Researcher: The site on this Aeromonas Hpt domain-containing protein mixes greasy side chains with acidic and basic ones across helices and a loop. How does a nanobody cover the former while accommodating the latter?

The target sequence is GISWLTLFGDEEVARSMAREYLEANRQDGEDMMLALARQDTQALVETAHRIKGAARMVGQQALATEAAQLEAAARLKQLDRLDELGQTVQALMDAIRGEMELWLDE

The starting nanobody is QVQLQESGGGLVQAGGSLRLSCAGSGRLSDYLMTAWFRQAPGKEREFVSSILSGRPFLVYRDSVKGRFTIARDNAANAVYLQMNSLKPEDTAVYYCAAIDDEKELAYWGQGTQVTVSS

This is the structural model for those sequences.
């Protein structure tokens, strides 16, 4: 796909976007884990939607796809699927966060 | 698919303020994000600011941070750029763009001229 970081300019802009993404990643992960523990499907819909948008912004298609599946399952109240989908989303978010933190420290 | 129209440009003295508006023919919140770019004579188009749909996820170019504020009004279907403490180097044509990551396209407005005199 298109590199949105190339579209927006130089490394300065890319680093700024990464820092905003890391804050969103941390906050959304906490919100998702709380919603999963409470089986709060409306909160999961909202949080998964935000995770999907942030992932698309930084070009993380696998995370965006899994977040969309979590969003859809929560919207349909498919409770038996939420824990596994949530764990997959969390694992992808953790991996992306680790990679970005290393990149920003270089 | 979406048609964008910028407004609010003009001539202003250094230190002054302007507010740019970007209106869409379709819902701007259906796109991944709305962004502002600018192009000064003889220079390449450069990113100014962006706002993600669905949340206040804001990005600014360092040279405008603290002076410019991007905001969205979903009810008015518009995105705004409040520009304060304007400097002559802010002189440019300002464009808004709606970013459709699913189609891998950006839809551009026609631009609005901002001129900052010293």
């Amino acid at each position: 796909g298109i590199s949105w970081l190339t579209l927006f300019g130089d490394e300065e802009v890319a680093r700024s976007m990464a820092r905003e993404y890391l804050e969103a990643n941390r906050q959304d992960g906490e919100d998702m884990m709380l919603a999963l523990a409470r089986q709060d499907t409306q909160a999961l819909v909202e949080t998964a939607h935000r995770i999907k948008g942030a992932a698309r912004m930084v070009g993380q298609q696998a995370l965006a796809t899994e977040a969309a599946q979590l969003e859809a399952a929560a919207r349909l109240k498919q409770l038996d699927r939420l824990d596994e989908l949530g764990q997959t989303v969390q694992a992808l978010m953790d991996a992306i966060r680790g990679e970005m933190e290393l990149w920003l420290d270089e | 698919q979406v048609q964008l129209q910028e407004s609010g440009g003009g001539l202003v003295q250094a230190g002054g303020s302007l507010r740019l508006s970007c209106a869409g023919s379709g819902r701007l919140s259906d796109y991944l994000m709305t962004a502002w770019f600018r192009q000064a004579p003889g220079k390449e188009r450069e990113f100014v600011s962006s706002i993600l749909s669905g949340r206040p996820f804001l990005v600014y170019r360092d040279s405008v941070k603290g002076r410019f504020t991007i905001a969205r009004d979903n009810a008015a279907n518009a995105v705004y750029l409040q520009m304060n403490s304007l400097k002559p180097e802010d002189t440019a044509v300002y464009y808004c763009a709606a970013i459709d990551d699913e189609k891998e396209l950006a839809y551009w407005g026609q631009g609005t001229q901002v001129t900052v005199s010293s």

Modeller: Every structure and binding effect here is computed, not measured. Numbering runs sequentially along each chain, without an antibody scheme. Mutations are always in the binder, and each variant is compared with the working design, the best so far.

Researcher: Phe57 in CDR2 lies against the target's Glu20, Tyr21, Ala24 and Met57. Does F57L bind better or worse?

Modeller: Better, by prediction, so it becomes the working design. Leucine keeps only Glu20 and Met57. Fewer contacts hardly explain a gain, but an aliphatic chain may fit between these helices more easily than a rigid ring.

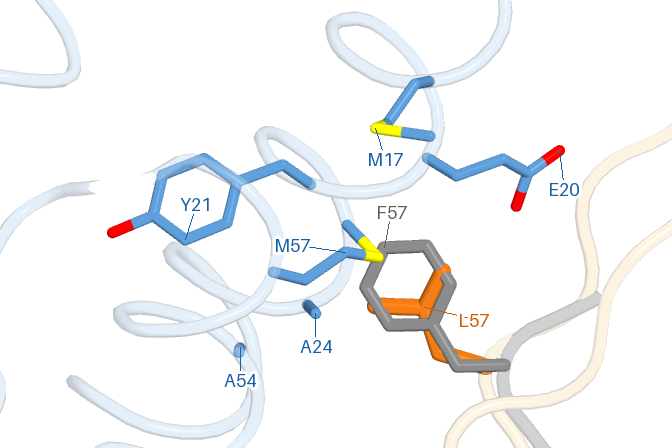
F57L near target Glu20, Tyr21, Ala24 and Met57, with the old side chain gray, the new one orange and target residues blue. Only one of the repeated predictions is pictured each time, with dashes for its possible hydrogen bonds; the description keeps to bonds found in a majority of the models.

Researcher: Arg55 in CDR2 pairs with target Asp28 and touches Ala24 and the like-charged Arg50. What would you anticipate from R55E?

Modeller: Essentially no predicted change, so Arg55 stays. Glutamate touches Arg50 but loses the salt bridge. Lost attraction and relieved repulsion may roughly cancel.

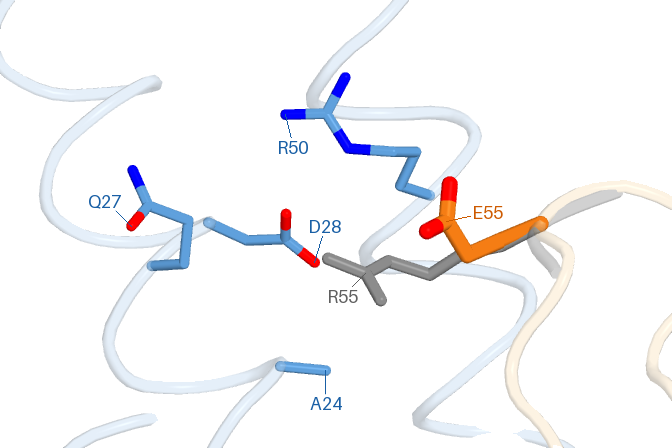
R55E beside target Ala24, Asp28 and Arg50.

Researcher: Also in CDR2, Leu52 meets target Gly53 and Met57, Leu58 grazes Glu20, and Val59 covers Ser16, Met17 and Glu20. Do L52Y, R55S, L58F and V59I together favour binding?

Modeller: They strongly disfavour it in the prediction. Tyr52 loses Gly53, Ser55 forfeits the Asp28 bridge, Phe58 has no steady contact, and Ile59 loses Ser16. No single mutation can be blamed.

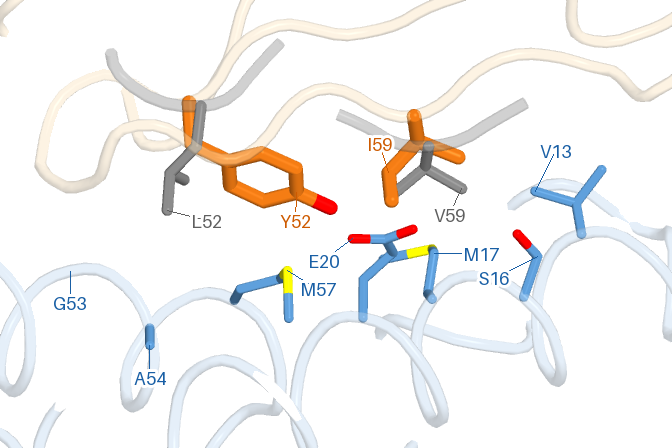
V59I and L52Y near target Ser16, Met17, Glu20, Gly53 and Met57.

Researcher: How does L52I alone fare, given leucine's contacts with target Gly53 and Met57?

Modeller: It is predicted to fare worse. Isoleucine keeps Met57 but misses Gly53, while binder Met33 and Val59 each lose a contact. The isomers are similarly greasy, so branching nearer the backbone probably spoils the fit.

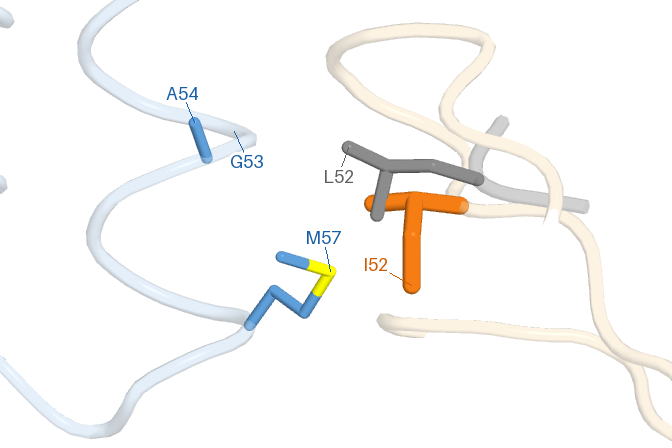
L52I beside target Gly53, Ala54 and Met57.

Researcher: Leu57 touches target Glu20 and Met57, while binder Tyr31, Thr34 and Lys103 make no steady contact. Is the Y31L, T34V, L57F, K103E variant a better binder?

Modeller: No, it is modelled as far poorer. Phe57 regains Tyr21 and Ala24, but binder Val59 loses Ser16 and Glu20. The other three still make no steady contact. Restoring phenylalanine undoes an earlier gain, though it may not explain the whole drop.

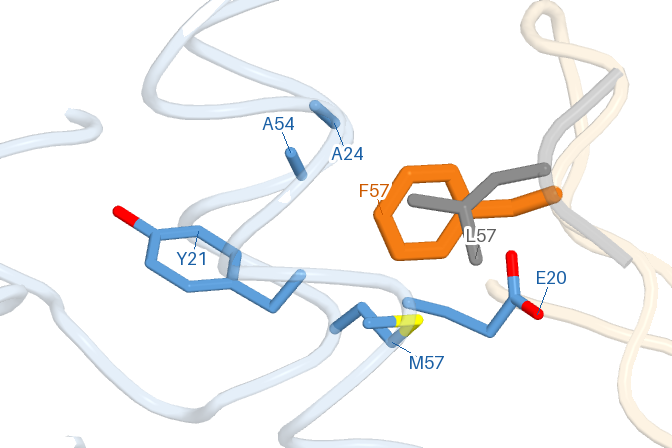
L57F near target Glu20, Tyr21, Ala24 and Met57.

Researcher: Leu32 in CDR1 rests on target Arg56, which Glu102 in CDR3 brushes. Do L32N and E102L, with L52W and L58A in CDR2, bind better or worse?

Modeller: Worse; predicted binding drops. The pose shifts, with Asn32 hydrogen-bonding to the target's Gly53 backbone, Trp52 reaching Met17, and Leu102 finding Trp4 and Leu7. Binder Leu57 loses target Met57. The new contacts apparently do not repay the rearrangement.

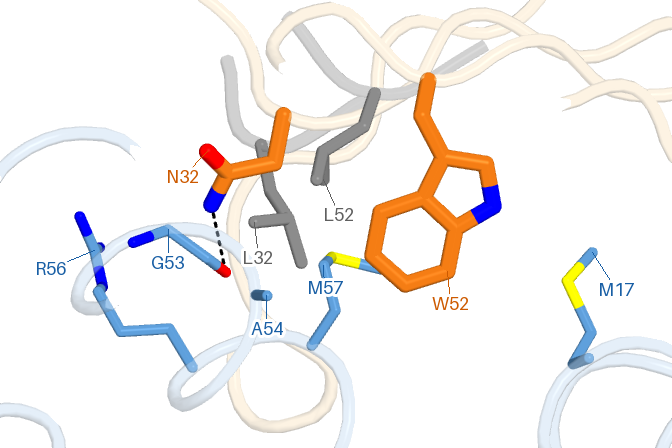
L32N and L52W near target Met17, Gly53, Arg56 and Met57.

Researcher: Met33 in CDR1 spans target Phe8 and Met57. What do you expect from M33Y?

Modeller: A large predicted decline. Tyrosine retains only Phe8. Methionine's flexible chain can probably reach both partners in a way that a stiff ring cannot.

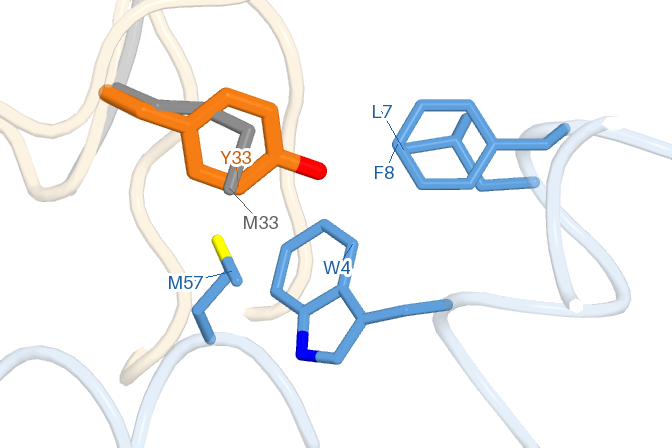
M33Y beside target Phe8 and Met57.

Researcher: Does L32G, removing the side chain against target Arg56, favour or disfavour binding?

Modeller: It heavily disfavours predicted binding, and no reliable placement emerges. Glycine may both remove packing and loosen CDR1, but there are no dependable contacts to check that against.

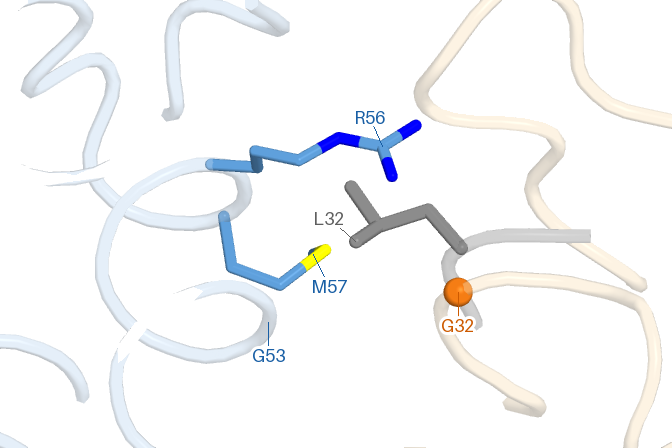
L32G near target Gly53, Arg56 and Met57.

Researcher: Gly54 in CDR2 only skims target His49. How does G54D fare?

Modeller: It fares better in the prediction and joins the working design. Aspartate hydrogen-bonds to His49, touches Gly53 and forms a salt bridge with Arg56. A short acid plausibly suits this basic patch, where glycine offered almost nothing.

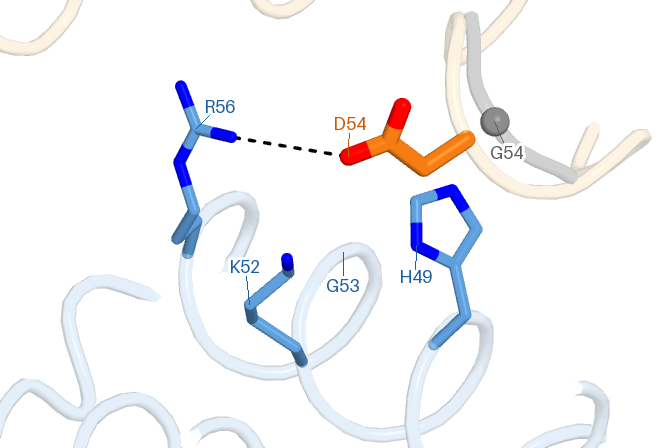
G54D beside target His49, Gly53 and Arg56.

Researcher: Arg55 still pairs with target Asp28, close to Arg50. With Asp54 present, does R55E make a better binder?

Modeller: No, a poorer one is predicted. Glu55 touches Arg50 but sits near the like-charged Asp28, and binder Met33 loses target Met57. The same mutation was neutral earlier, so its effect seems to depend on its neighbours.

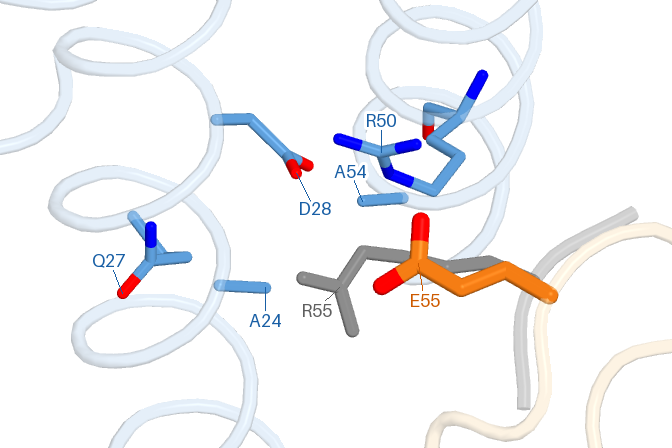
R55E near target Asp28 and Arg50.

Researcher: Arg55 has that same bridge, Leu57 touches target Glu20 and Met57, and CDR3's Asp100 and Leu105 have no steady partners. Is R55E, L57I, D100W, L105K better or worse?

Modeller: Better; predicted binding improves, and all four carry forward. Glu55 now bridges to Arg50, though still near Asp28, and Ile57 adds Ala24 and Ala54. Trp100 grazes Arg56, Lys105 has no steady contact, and Asp54 loses its salt bridge. Fuller packing may help the glutamate pair, but credit belongs to the set.

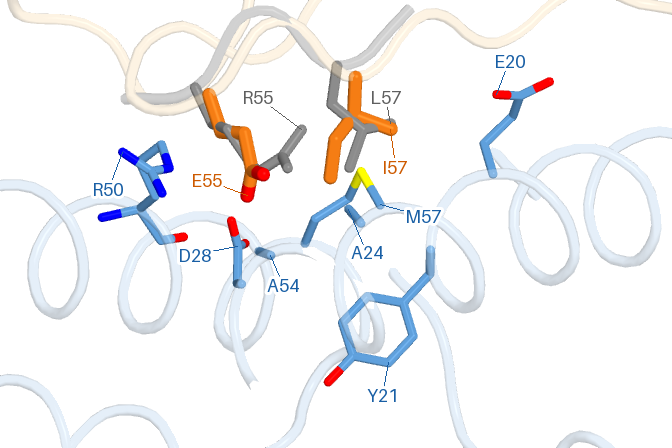
R55E and L57I near target Ala24, Asp28, Arg50, Ala54 and Met57.

Researcher: Leu32 and Glu102 now engage target Arg56, Leu52 covers Gly53, Ala54 and Met57, and Asp54 bonds to His49. What would you anticipate from L32S, L52T, D54I and E102D?

Modeller: A steep predicted decline, with a shifted pose. Ser32 keeps Arg56, but Thr52 holds only Met57, Ile54 cannot hydrogen-bond to His49, and Asp102 loses the salt bridge. Any of these losses could contribute.

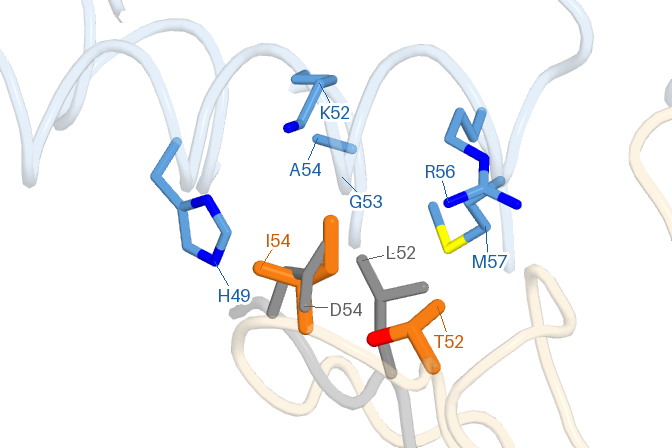
D54I and L52T near target His49, Gly53, Ala54 and Met57.

Researcher: Asp54, Glu55, Ile99 and Glu102 meet target His49, Arg50, Leu7 and Arg56, respectively. Do D54G, E55R, I99F and E102D favour binding?

Modeller: They markedly disfavour it in the model. The pose moves, Arg55 recovers Asp28, and Phe99 meets Phe8, while Gly54 and Asp102 have no steady contact. Giving up the earlier Asp54 gain probably accounts for some of this.

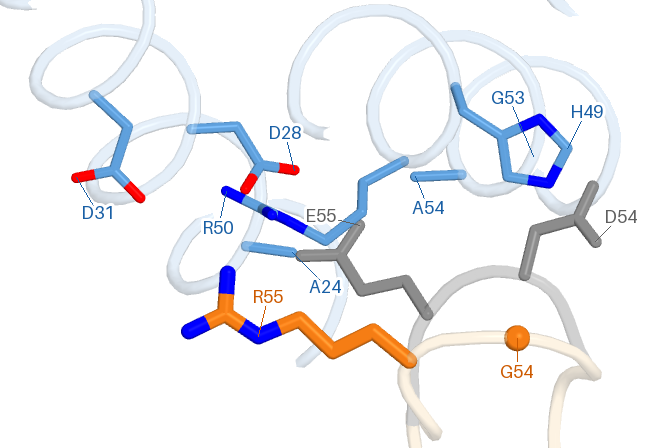
E55R and D54G near target Asp28, His49 and Arg50.

Researcher: Val59 sits against target Phe8 and Met17. How does V59Y fare?

Modeller: Far worse, by prediction. The binder adopts a different pose, with tyrosine hydrogen-bonding to the target backbone at Arg50 and Ala54. That suggests the ring is too large for valine's place.

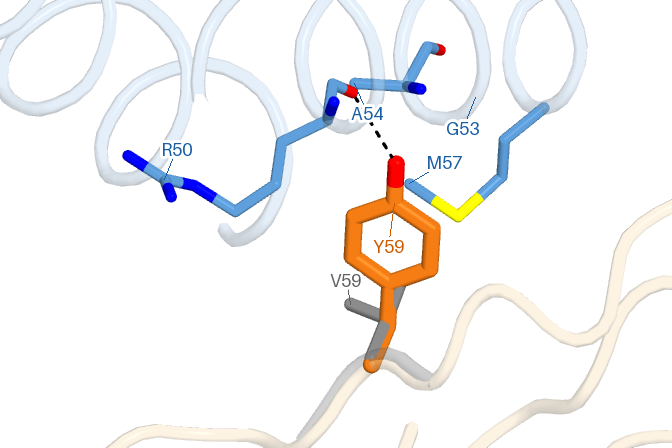
V59Y with target Arg50, Gly53, Ala54 and Met57, the old binder laid onto the new pose.

Researcher: Asp101 in CDR3 makes only glancing contact with target Arg56. Is D101T a better binder?

Modeller: No, it is predicted to be poorer. Threonine also grazes Arg56, so the local contact explains little. Binder Met33 and Phe47 both lose target Leu7, suggesting an indirect effect, perhaps through loop shape or the missing charge.

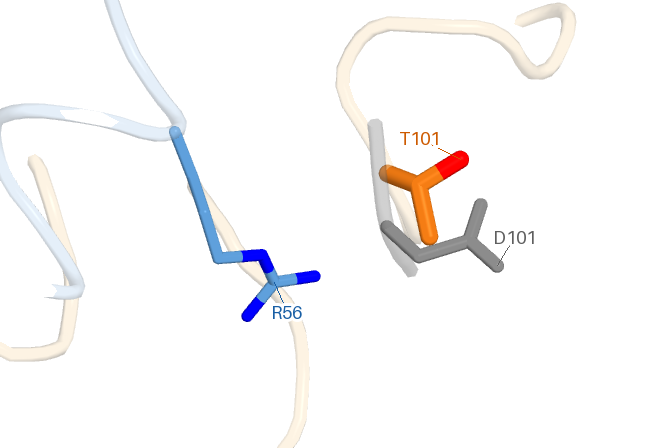
D101T beside target Arg56.

Researcher: Glu102 forms a salt bridge with target Arg56. Does E102Q bind better or worse?

Modeller: Worse, in the prediction. Glutamine contacts Trp4 and Leu7 instead, while binder Phe47 and Ile99 lose Leu7. Its size resembles glutamate's, so charge probably matters. Aspartate's earlier failure to form the bridge suggests that reach matters too.

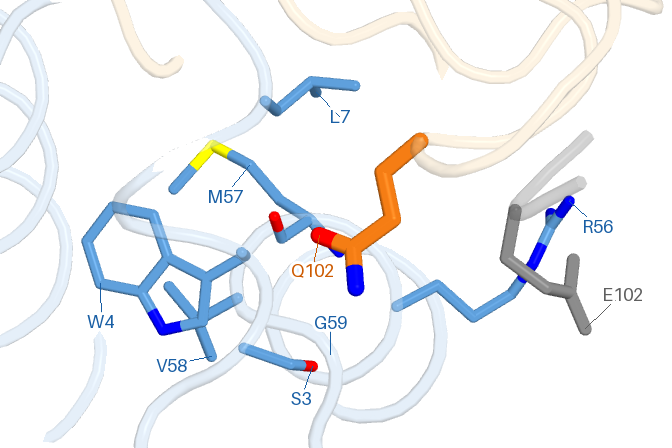
E102Q near target Trp4, Leu7 and Arg56.

Researcher: Leu58 merely brushes target Glu20. What do you expect from L58G?

Modeller: A large predicted decline, with no trustworthy docking arrangement. So faint a contact cannot explain that. Leucine may instead support CDR2 between the interface residues Ile57 and Val59.

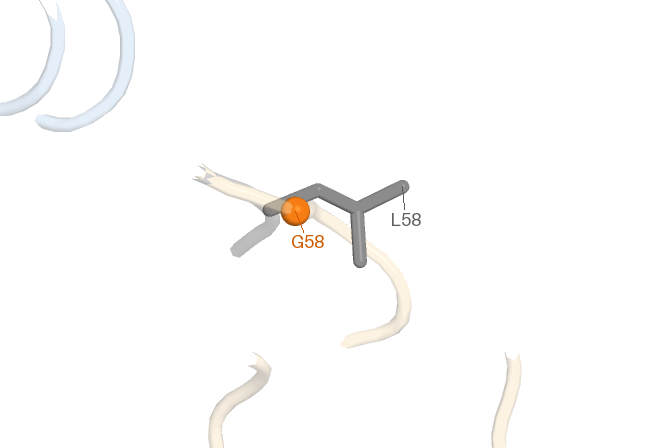
L58G laid onto the earlier design's pose, with no target residue close enough to draw.

Researcher: Leu52 lies over target Gly53, Ala54 and Met57. Does L52F favour binding?

Modeller: It strongly disfavours computed binding. Phenylalanine keeps Met57 but trades Gly53 and Ala54 for Trp4 and Met17, and binder Met33 loses Leu7 and Met57. Every replacement at 52 loses Gly53, suggesting that leucine's shape suits this flat stretch of helix.

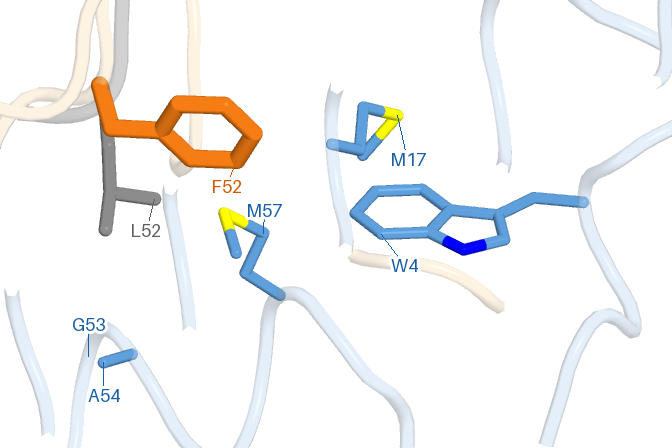
L52F near target Trp4, Met17, Gly53, Ala54 and Met57.

Researcher: Ile57 contacts target Glu20, Ala24, Ala54 and Met57. How does I57Q fare?

Modeller: Far worse in the prediction, and its placement is too uncertain to read contacts from. Burying a polar amide among alanines and methionine is probably costly.

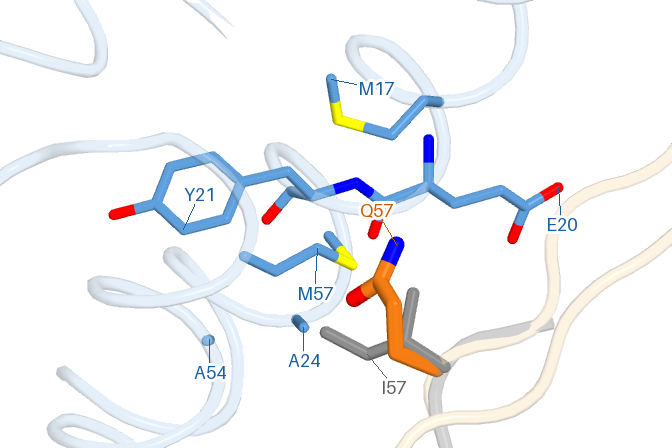
I57Q laid onto the earlier design's pose, near target Glu20, Ala24, Ala54 and Met57.

Researcher: Which design comes out best overall?

Modeller: The one carrying G54D, R55E, F57I, D100W and L105K. It is predicted to bind far better than the start, with a confidently modelled interface.

Its sequence is QVQLQESGGGLVQAGGSLRLSCAGSGRLSDYLMTAWFRQAPGKEREFVSSILSDEPILVYRDSVKGRFTIARDNAANAVYLQMNSLKPEDTAVYYCAAIWDEKEKAYWGQGTQVTVSS

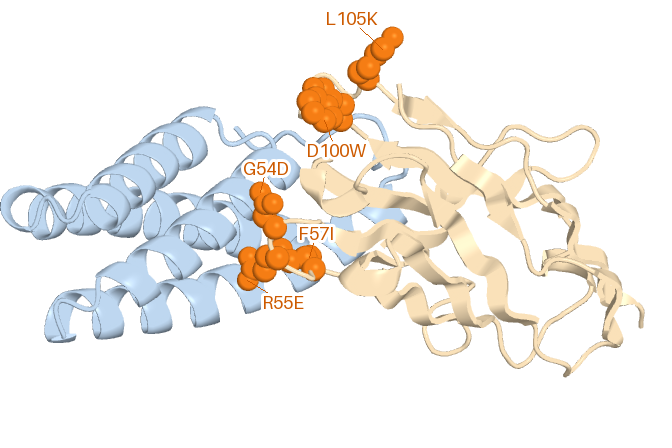
The final complex, with the target pale blue, the binder pale orange and side chains that differ from the start as orange spheres.

Researcher: What does this target want from a binder?

Modeller: The predictions favour a closely fitted aliphatic core. Binder Met33, Leu52 and Ile57 surround target Met57, and the small Val59 meets Phe8 and Met17. Binder Phe47 and Ile99 cover target Leu7, while Leu32 rests on Arg56.

Around that core, they favour acids facing the basic patch: Asp54 at target His49 and Glu102 at Arg56, with Asp101 nearby. Glu55 pairs with target Arg50, but features in a gain only alongside other mutations. Binder Arg61, Lys65 and Glu104 add polar contacts, though no variant tests them.

The predictions argue against aromatic rings at binder positions 33, 52, 57 and 59, even isoleucine at 52, glutamine at 57, glycine at 32 or 58, and neutralising 101 or 102.